User: The target is a Pedococcus protein of the polyketide cyclase / dehydrase and lipid transport family.

Target sequence: MRNTGLVRDRRIDIVDETFIRARPEVVRATFDDRTWTSQVWPHLAAAVQRDRGVKGVRWAVTGQVMGEMEVWLEPFRDGVVVHHYVRGTRGPHAPRDVAIRHTLRWKKAVHALKDRLEGGAGGPSPDGAGGPSPGDAGGPSPGGAGGPSPGGAAL

Starting binder: MKLNEDEKVILRSFLYRAYYGKVKKINDDEIDKFYEYIKKTYGINIDLKSMVKLINDESSEEAIKKINKISSELLELFKKFLKSR

Predicted structure:
Amino acid sequence: MRNTGLVRDRRIDIVDETFIRARPEVVRATFDDRTWTSQVWPHLAAAVQRDRGVKGVRWAVTGQVMGEMEVWLEPFRDGVVVHHYVRGTRGPHAPRDVAIRHTLRWKKAVHALKDRLEGGAGGPSPDGAGGPSPGDAGGPSPGGAGGPSPGGAAL
Amino acid sequence: MKLNEDEKVILRSFLYRAYYGKVKKINDDEIDKFYEYIKKTYGINIDLKSMVKLINDESSEEAIKKINKISSELLELFKKFLKSR
Repeated sequence: MRNTGLVRDRRIDIVDETFIRARPEVVRATFDDRTWTSQVWPHLAAAVQRDRGVKGVRWAVTGQVMGEMEVWLEPFRDGVVVHHYVRGTRGPHAPRDVAIRHTLRWKKAVHALKDRLEGGAGGPSPDGAGGPSPGDAGGPSPGGAGGPSPGGAAL
Repeated sequence: MKLNEDEKVILRSFLYRAYYGKVKKINDDEIDKFYEYIKKTYGINIDLKSMVKLINDESSEEAIKKINKISSELLELFKKFLKSR
């Protein structure tokens, strides 16, 4: 059964969380890498709306998605929870499954980033260089730090 | 026979979800071996297409509960896989 005939058929609401055991500054720098961002978001034109420094970035996006996109970096334990949000509408010629395609492309890229940064304890850096006490770095539960979440966003 | 790249991403996503911050890395070889292990040992065939639909079910509380349940069950199987090696 197709979900057609409503404005909601064009709505996009993507929420994702991925934990990376790495310093927030190292993770944050990834999103300034135009090669990386071009490969992850090849069908979007992204303009920075707000640069929050180590906390992340919000973009206005056009292309296959029309709306806004965000990466928010939440310190947690000995690493960071990378929150990714995309909200808007499907572009006029975008595939019907653009949200699935975006999510899979994002997850592939952020898992590769996680594997790279955790495999070398933050890349080529020696392990001991970035090793604070795990218990003090993130504070309490990651779910509480995100504020109000749409359903599932706090997972 | 072998998982394609999207299927590996999906399976890894559910495992990382359950293991949140506890598993350093699950490489592609481990994912393929895990998938074969649960098929051979428990007769489990994971319906990866259905799992993609759950990830994209827009904020349904029922979908979130199913995702969490599947992730927990996969984690338990993954722990058994690691012990069996």

Advisor: All structures and binding outcomes here are computed predictions, not measurements.

User: What does Tyr16Phe/Lys24His do to the binder? Tyr16 rests against target His111 and Lys114, while Lys24 has no stable contact.

Advisor: The modelled interface deteriorates, and the binder cannot be placed reliably. The tyrosine hydroxyl may matter, but either mutation could be responsible.

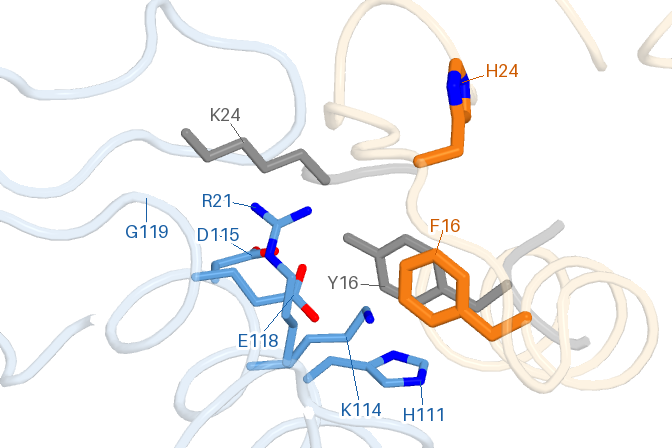
Tyr16Phe/Lys24His near target His111, Lys114 and Asp115, with old side chains gray, new ones orange and target residues blue. Here and below, any dashes link polar atoms that lie close in one sampled model; the text follows the consensus of the predictions, so the two can differ.

User: What about Val52Leu in helix 3, where valine touches target Ile100?

Advisor: This is predicted to be advantageous and becomes the working design. The binder shifts, with Leu52 reaching both Ile100 and Leu104 of the target, and binder Val9 also meeting Leu104. The longer side chain probably covers this hydrophobic patch better.

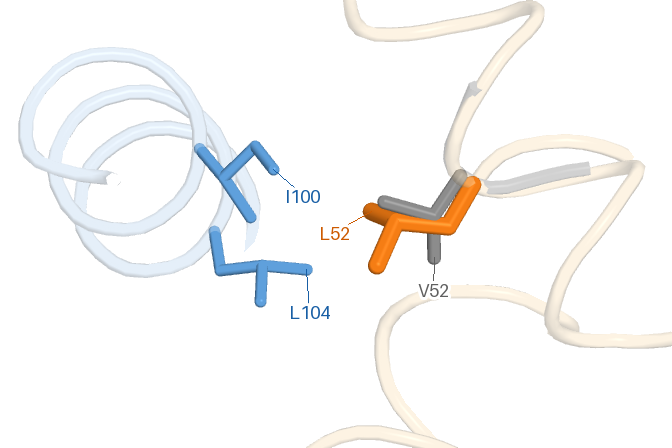
Val52Leu with target Ile100 and Leu104, the old binder overlaid on the new pose.

User: And Val9Thr/Ser59Ala? Val9 in helix 1 contacts target Leu104, Lys107 and Lys108, and loop residue Ser59 grazes target Asp13 and Val15.

Advisor: The modelled interface improves, so both mutations are kept. In a shifted pose, Thr9 retains the same partners and Ala59 brushes only Asp13. Threonine may suit the lysines by adding polarity to a valine-like shape, though its effect is not isolated.

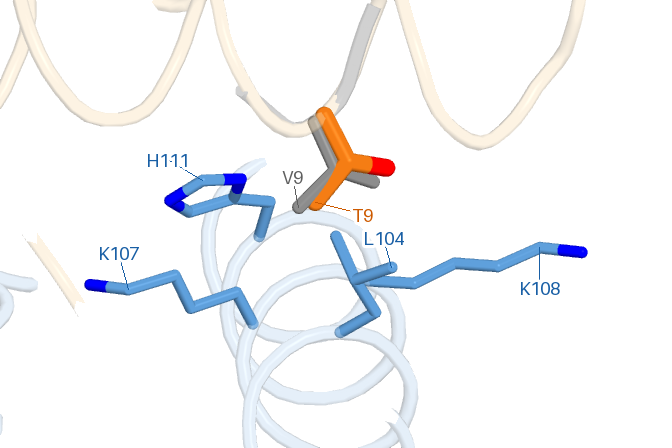
Val9Thr with target Leu104, Lys107 and Lys108, the old binder overlaid on the new pose.

User: Arg12 in helix 1 lies against target His111. How does Arg12Ile fare?

Advisor: It is expected to reduce affinity sharply. No dependable pose emerges, perhaps because short, branched isoleucine cannot lie along the histidine ring as arginine can.

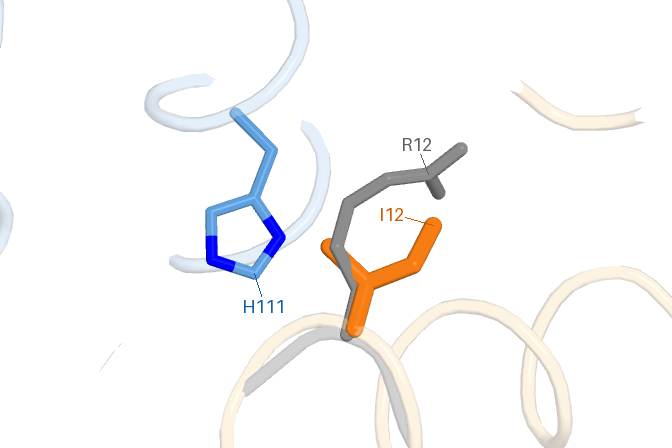
Arg12Ile with target His111, superposed on the earlier pose.

User: What about Glu5His? This helix 1 glutamate only grazes target Lys108.

Advisor: The predicted loss is large, and the binder's placement becomes uncertain. So light a contact hardly explains that, although a negative charge near the lysine may help.

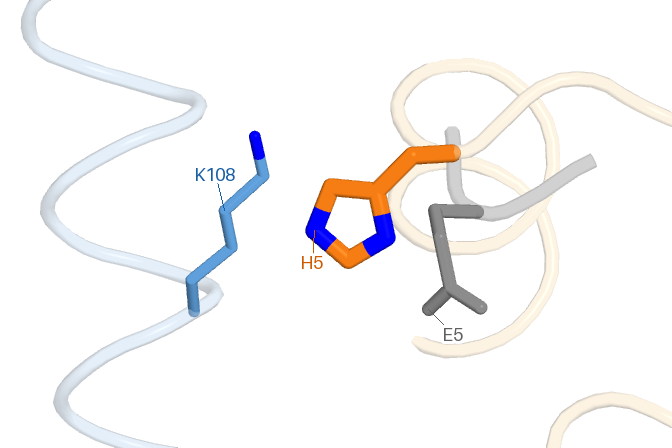
Glu5His beside target Lys108.

User: Consider Arg12His/Tyr19Ile/Tyr20Lys/Ile64Ala. Arg12 touches target His111, and loop residue Tyr20 hydrogen-bonds to target Glu17 and leans on Phe19 and Phe76. The other two lack steady contacts.

Advisor: This is predicted to be severely damaging, leaving no reliable pose. Disturbing the His111 contact or the aromatic packing could account for it, but the mutations cannot be separated.

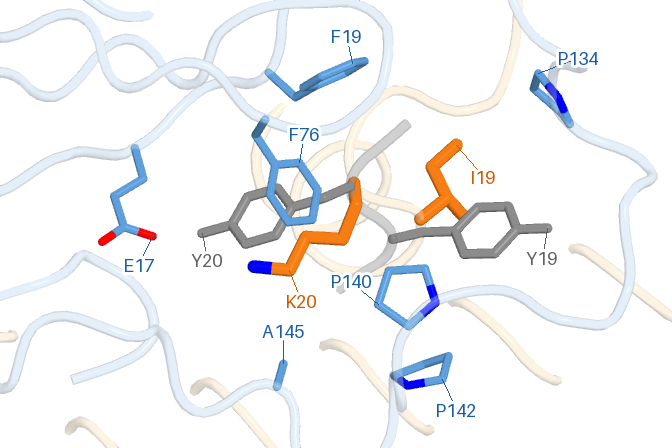
Tyr19Ile/Tyr20Lys with target Glu17, Phe19 and Phe76, superposed on the earlier pose.

User: And Ser13Ala/Tyr19Trp/Lys22Asn/Asn56Gln? Ser13 in helix 1 touches target Lys107, and Asn56 in helix 3 touches target Ile100. In the loop, Tyr19 has no regular partner and Lys22 sits near target Arg77.

Advisor: The modelled interface deteriorates greatly. The binder moves: Ala13 only skims target Lys107 and His111, Trp19 finds no partner, Asn22 grazes target Gly131 and Pro132, and Gln56 adds target Thr103. Looser packing at Lys107 is one possible cause.

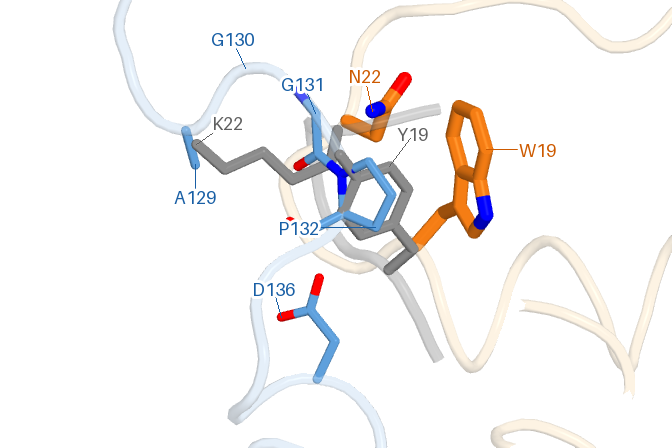
Tyr19Trp/Lys22Asn near target Gly131 and Pro132, the old binder overlaid on the new pose.

User: What does Arg17Glu/Lys25Asp do in that loop? Arg17 has no stable contact, and Lys25 rests on target Asp115.

Advisor: It is expected to reduce affinity substantially, and no clear binding mode remains. Aspartate may be repelled by Asp115, though losing Arg17 could also matter.

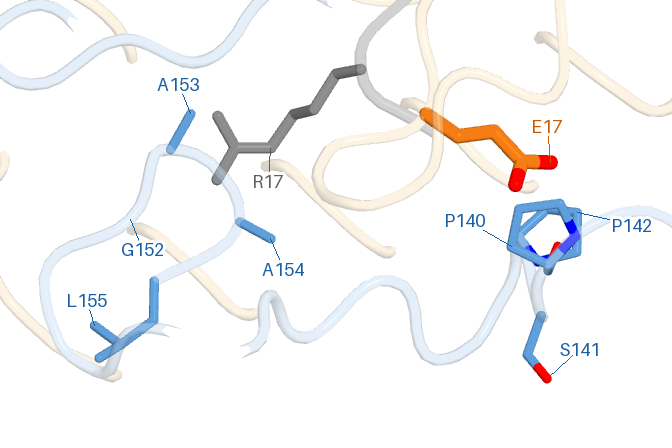
Arg17Glu near target Pro140, Pro142 and Leu155, superposed on the earlier pose.

User: And Arg17Val alone, at that same unengaged position?

Advisor: That also brings a large predicted loss, with no trustworthy placement. Contacts do not explain it; the arginine might support the loop's shape.

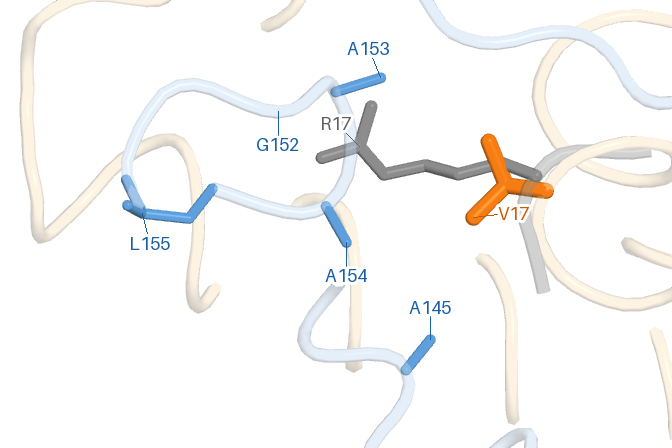
Arg17Val near target Ala145 and Leu155, superposed on the earlier pose.

User: How about Glu5Asp, at the light contact with target Lys108?

Advisor: It is predicted to be tolerated, without a gain, so Glu5 stays. The pose shifts, but aspartate still brushes Lys108. Alongside the histidine result, this suggests that charge matters more than length here.

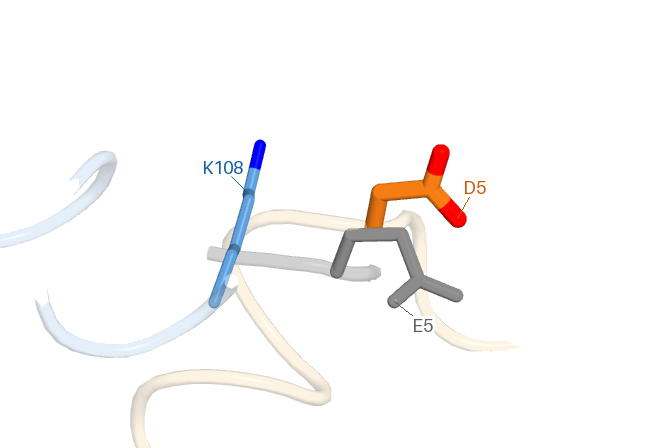
Glu5Asp beside target Lys108.

User: What about Asn56Tyr/Leu75Lys? Asn56 meets target Ile100, while Leu75 in helix 4 has no lasting target contact.

Advisor: The pair is predicted to be very damaging. Tyr56 touches target Ala99 and Ile100, but the binder shifts and its Tyr20 leaves target Phe19. The bulky ring may displace the binder, or Lys75 may disturb its fold.

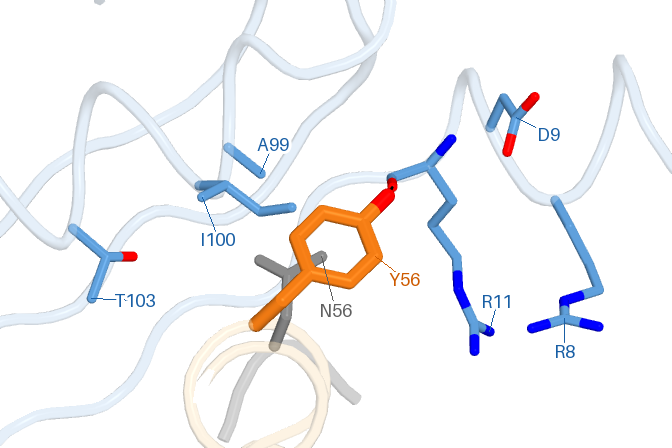
Asn56Tyr with target Ala99, Ile100 and Thr103.

User: And the loop mutations Lys25Ser/Glu58Met? Lys25 lies on target Asp115, and Glu58 skims target Val15.

Advisor: The modelled interface improves greatly, making this the working design. Ser25 touches target Lys114, hydrogen-bonds to Asp115 and forms a backbone hydrogen bond with Glu118, while Met58 settles against Val15. As the pose shifts, binder Val23 gains a backbone hydrogen bond with Lys114, though Tyr16 loses a hydrogen bond to Asp115 and Tyr20 leaves target Phe19. Small serine plausibly lets the loop approach, and methionine suits a nonpolar neighbor, but their shares are unknown.

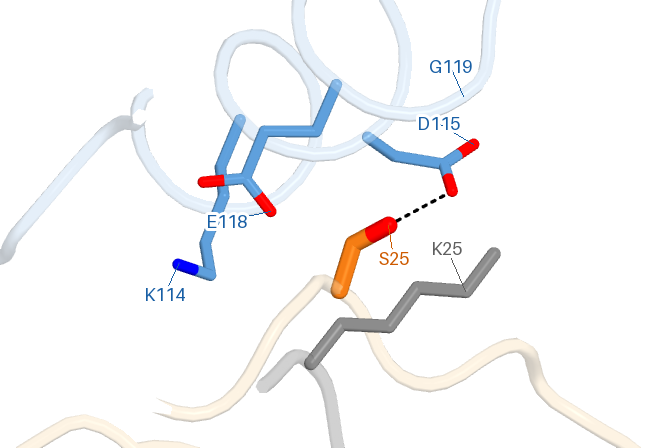
Lys25Ser with target Lys114, Asp115 and Glu118.

User: What of Arg17Asn/Ala18Gly/Asn27Ser/Ile64Lys? Arg17 now grazes target Glu17, and Ala18 touches target Glu17 and Val81. Neither loop residue Asn27 nor Ile64 in helix 4 has a steady partner.

Advisor: This design is expected to enhance affinity, and all four mutations carry forward. Target Glu17 pairs backbone to backbone with Gly18, forms a salt bridge with Lys64 and is brushed by Asn17; Ser27 stays free. In the shifted pose, binder Tyr16 pairs with the backbone of target Phe19, and binder Tyr19 gains contacts with target Glu74 and His83. Glycine's flexibility may let the loop align with the target strand, though the salt bridge could matter as much.

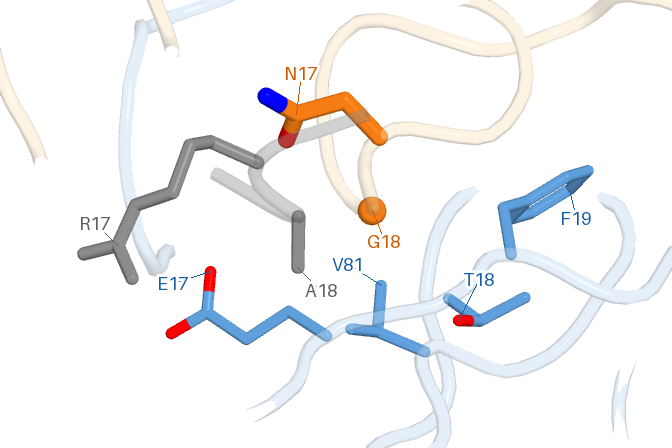
Arg17Asn/Ala18Gly with target Glu17, Phe19 and Val81.

User: How does Tyr20Glu/Leu52Met fare? Tyr20 now just brushes target Pro132, and Leu52 rests on target Leu104.

Advisor: There is a predicted loss. Glu20 has no stable partner, Met52 contacts target Thr103 and Leu104, and the shifted binder's Tyr19 lets go of target His83. Either the new charge or the longer side chain might unsettle the fit.

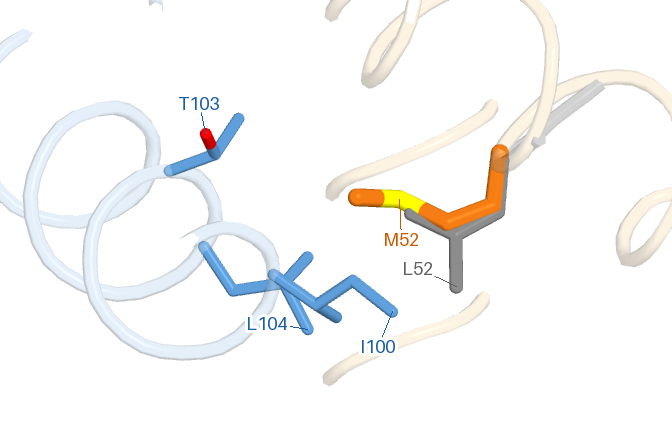
Leu52Met with target Ile100, Thr103 and Leu104.

User: And Lys22Arg/Glu30Leu? Lys22 has a backbone hydrogen bond with target Arg21 and lies against like-charged Arg77. Glu30 in helix 2 has no steady target contact.

Advisor: Predicted affinity is about unchanged, so the working design stands. Arg22 keeps those contacts and adds target Phe19, Phe76 and a salt bridge to Asp78, while Leu30 stays unengaged. Repulsion from both target arginines may cancel the benefit.

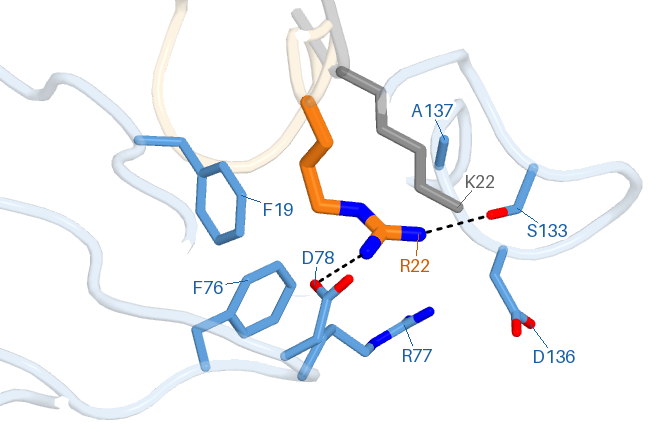
Lys22Arg with target Phe19, Phe76, Arg77 and Asp78.

User: What about Tyr19Ala/Ser60Ile? Tyr19 hydrogen-bonds to target Glu74 and His83 and also touches Phe76 and Val81. Loop residue Ser60 has no regular partner.

Advisor: The pair is predicted to be tolerated, but offers no gain and is not kept. The pose shifts, and neither new residue holds a contact. The contacts do not explain this tolerance, which suggests Tyr19 contributes less than it appears to.

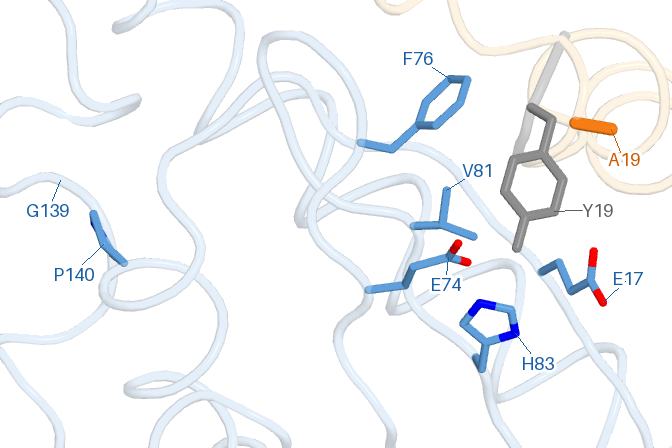
Tyr19Ala with target Glu74, Phe76, Val81 and His83.

User: And Asp32Gln/Lys49Leu, in helices 2 and 3? Neither original residue steadily touches the target.

Advisor: The modelled interface deteriorates. Both positions remain unengaged. Binder Ser25 loses its packing against target Lys114, while binder Asp6 and Tyr16 gain contacts with target Leu104 and Asp115, respectively. The cause is unclear and presumably indirect.

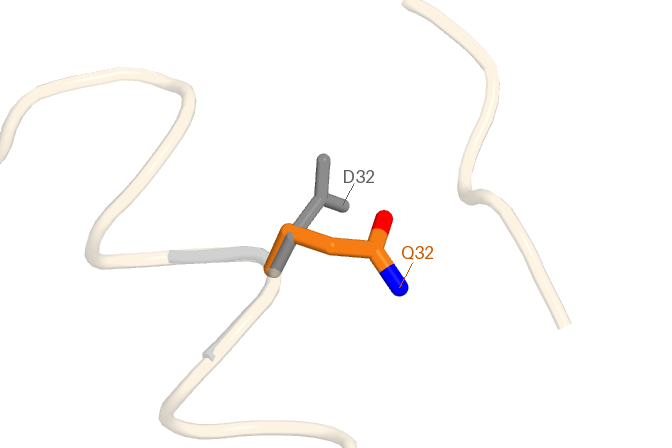
Asp32Gln, the old binder overlaid on the new pose, with no target residue near enough to draw.

User: What does Glu30Lys/Leu52Ile do? Glu30 has no target partner, and Leu52 sits on target Leu104.

Advisor: It is predicted to be strongly damaging. Lys30 stays free, and in a shifted pose Ile52 touches target Ile100 instead of Leu104, which binder Ile10 now meets. Like valine, isoleucine branches near the backbone and may reach Leu104 poorly, although the charge reversal could contribute.

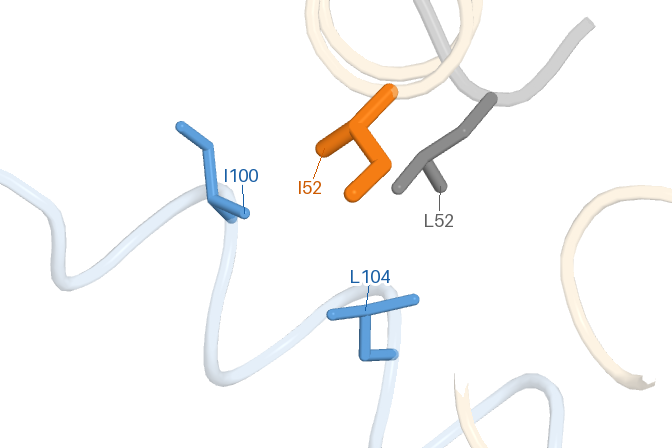
Leu52Ile with target Ile100 and Leu104.

User: Which design comes out best, and what does this target want?

Advisor: The best is Val9Thr/Arg17Asn/Ala18Gly/Lys25Ser/Asn27Ser/Val52Leu/Glu58Met/Ser59Ala/Ile64Lys, a large predicted gain over the start, with a confidently modelled interface.

Its sequence: MKLNEDEKTILRSFLYNGYYGKVKSISDDEIDKFYEYIKKTYGINIDLKSMLKLINDMASEEAKKKINKISSELLELFKKFLKSR

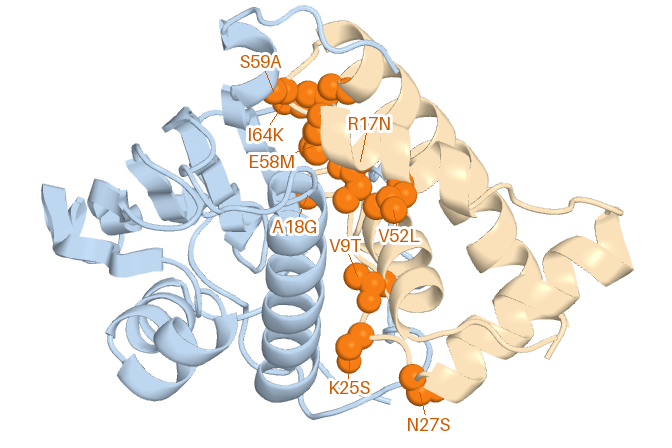
The final complex, with the target pale blue, the binder pale orange and mutated side chains as orange spheres.

Along the target's helix, the predictions favor leucine at binder position 52 against target Leu104, the only gain traced to a single mutation. Binder helix 1 adds polar and aromatic contacts: Asp6 forms a salt bridge with target Lys108, small hydroxyl-bearing Thr9 and Ser13 meet target Lys107, and Tyr16 covers target His111 and Lys114.

They also favor small loop residues that allow close hydrogen bonding, with binder Gly18 beside target Glu17 and binder Ser25 beside target Asp115 and Glu118. Hydrophobic Met58 on target Val15 and positive Lys64 at target Glu17 extend the contact along the strand. Each of these four is supported only as part of a combined change.

The predictions argue against histidine in place of the acid at binder position 5, isoleucine at 12 and valine at 17. Less certainly, they disfavor isoleucine or methionine at 52, larger residues at 56 and acids at 20 or 25. Contacts alone are an incomplete guide, since a well-connected residue can be replaceable while one that scarcely meets the target can matter greatly.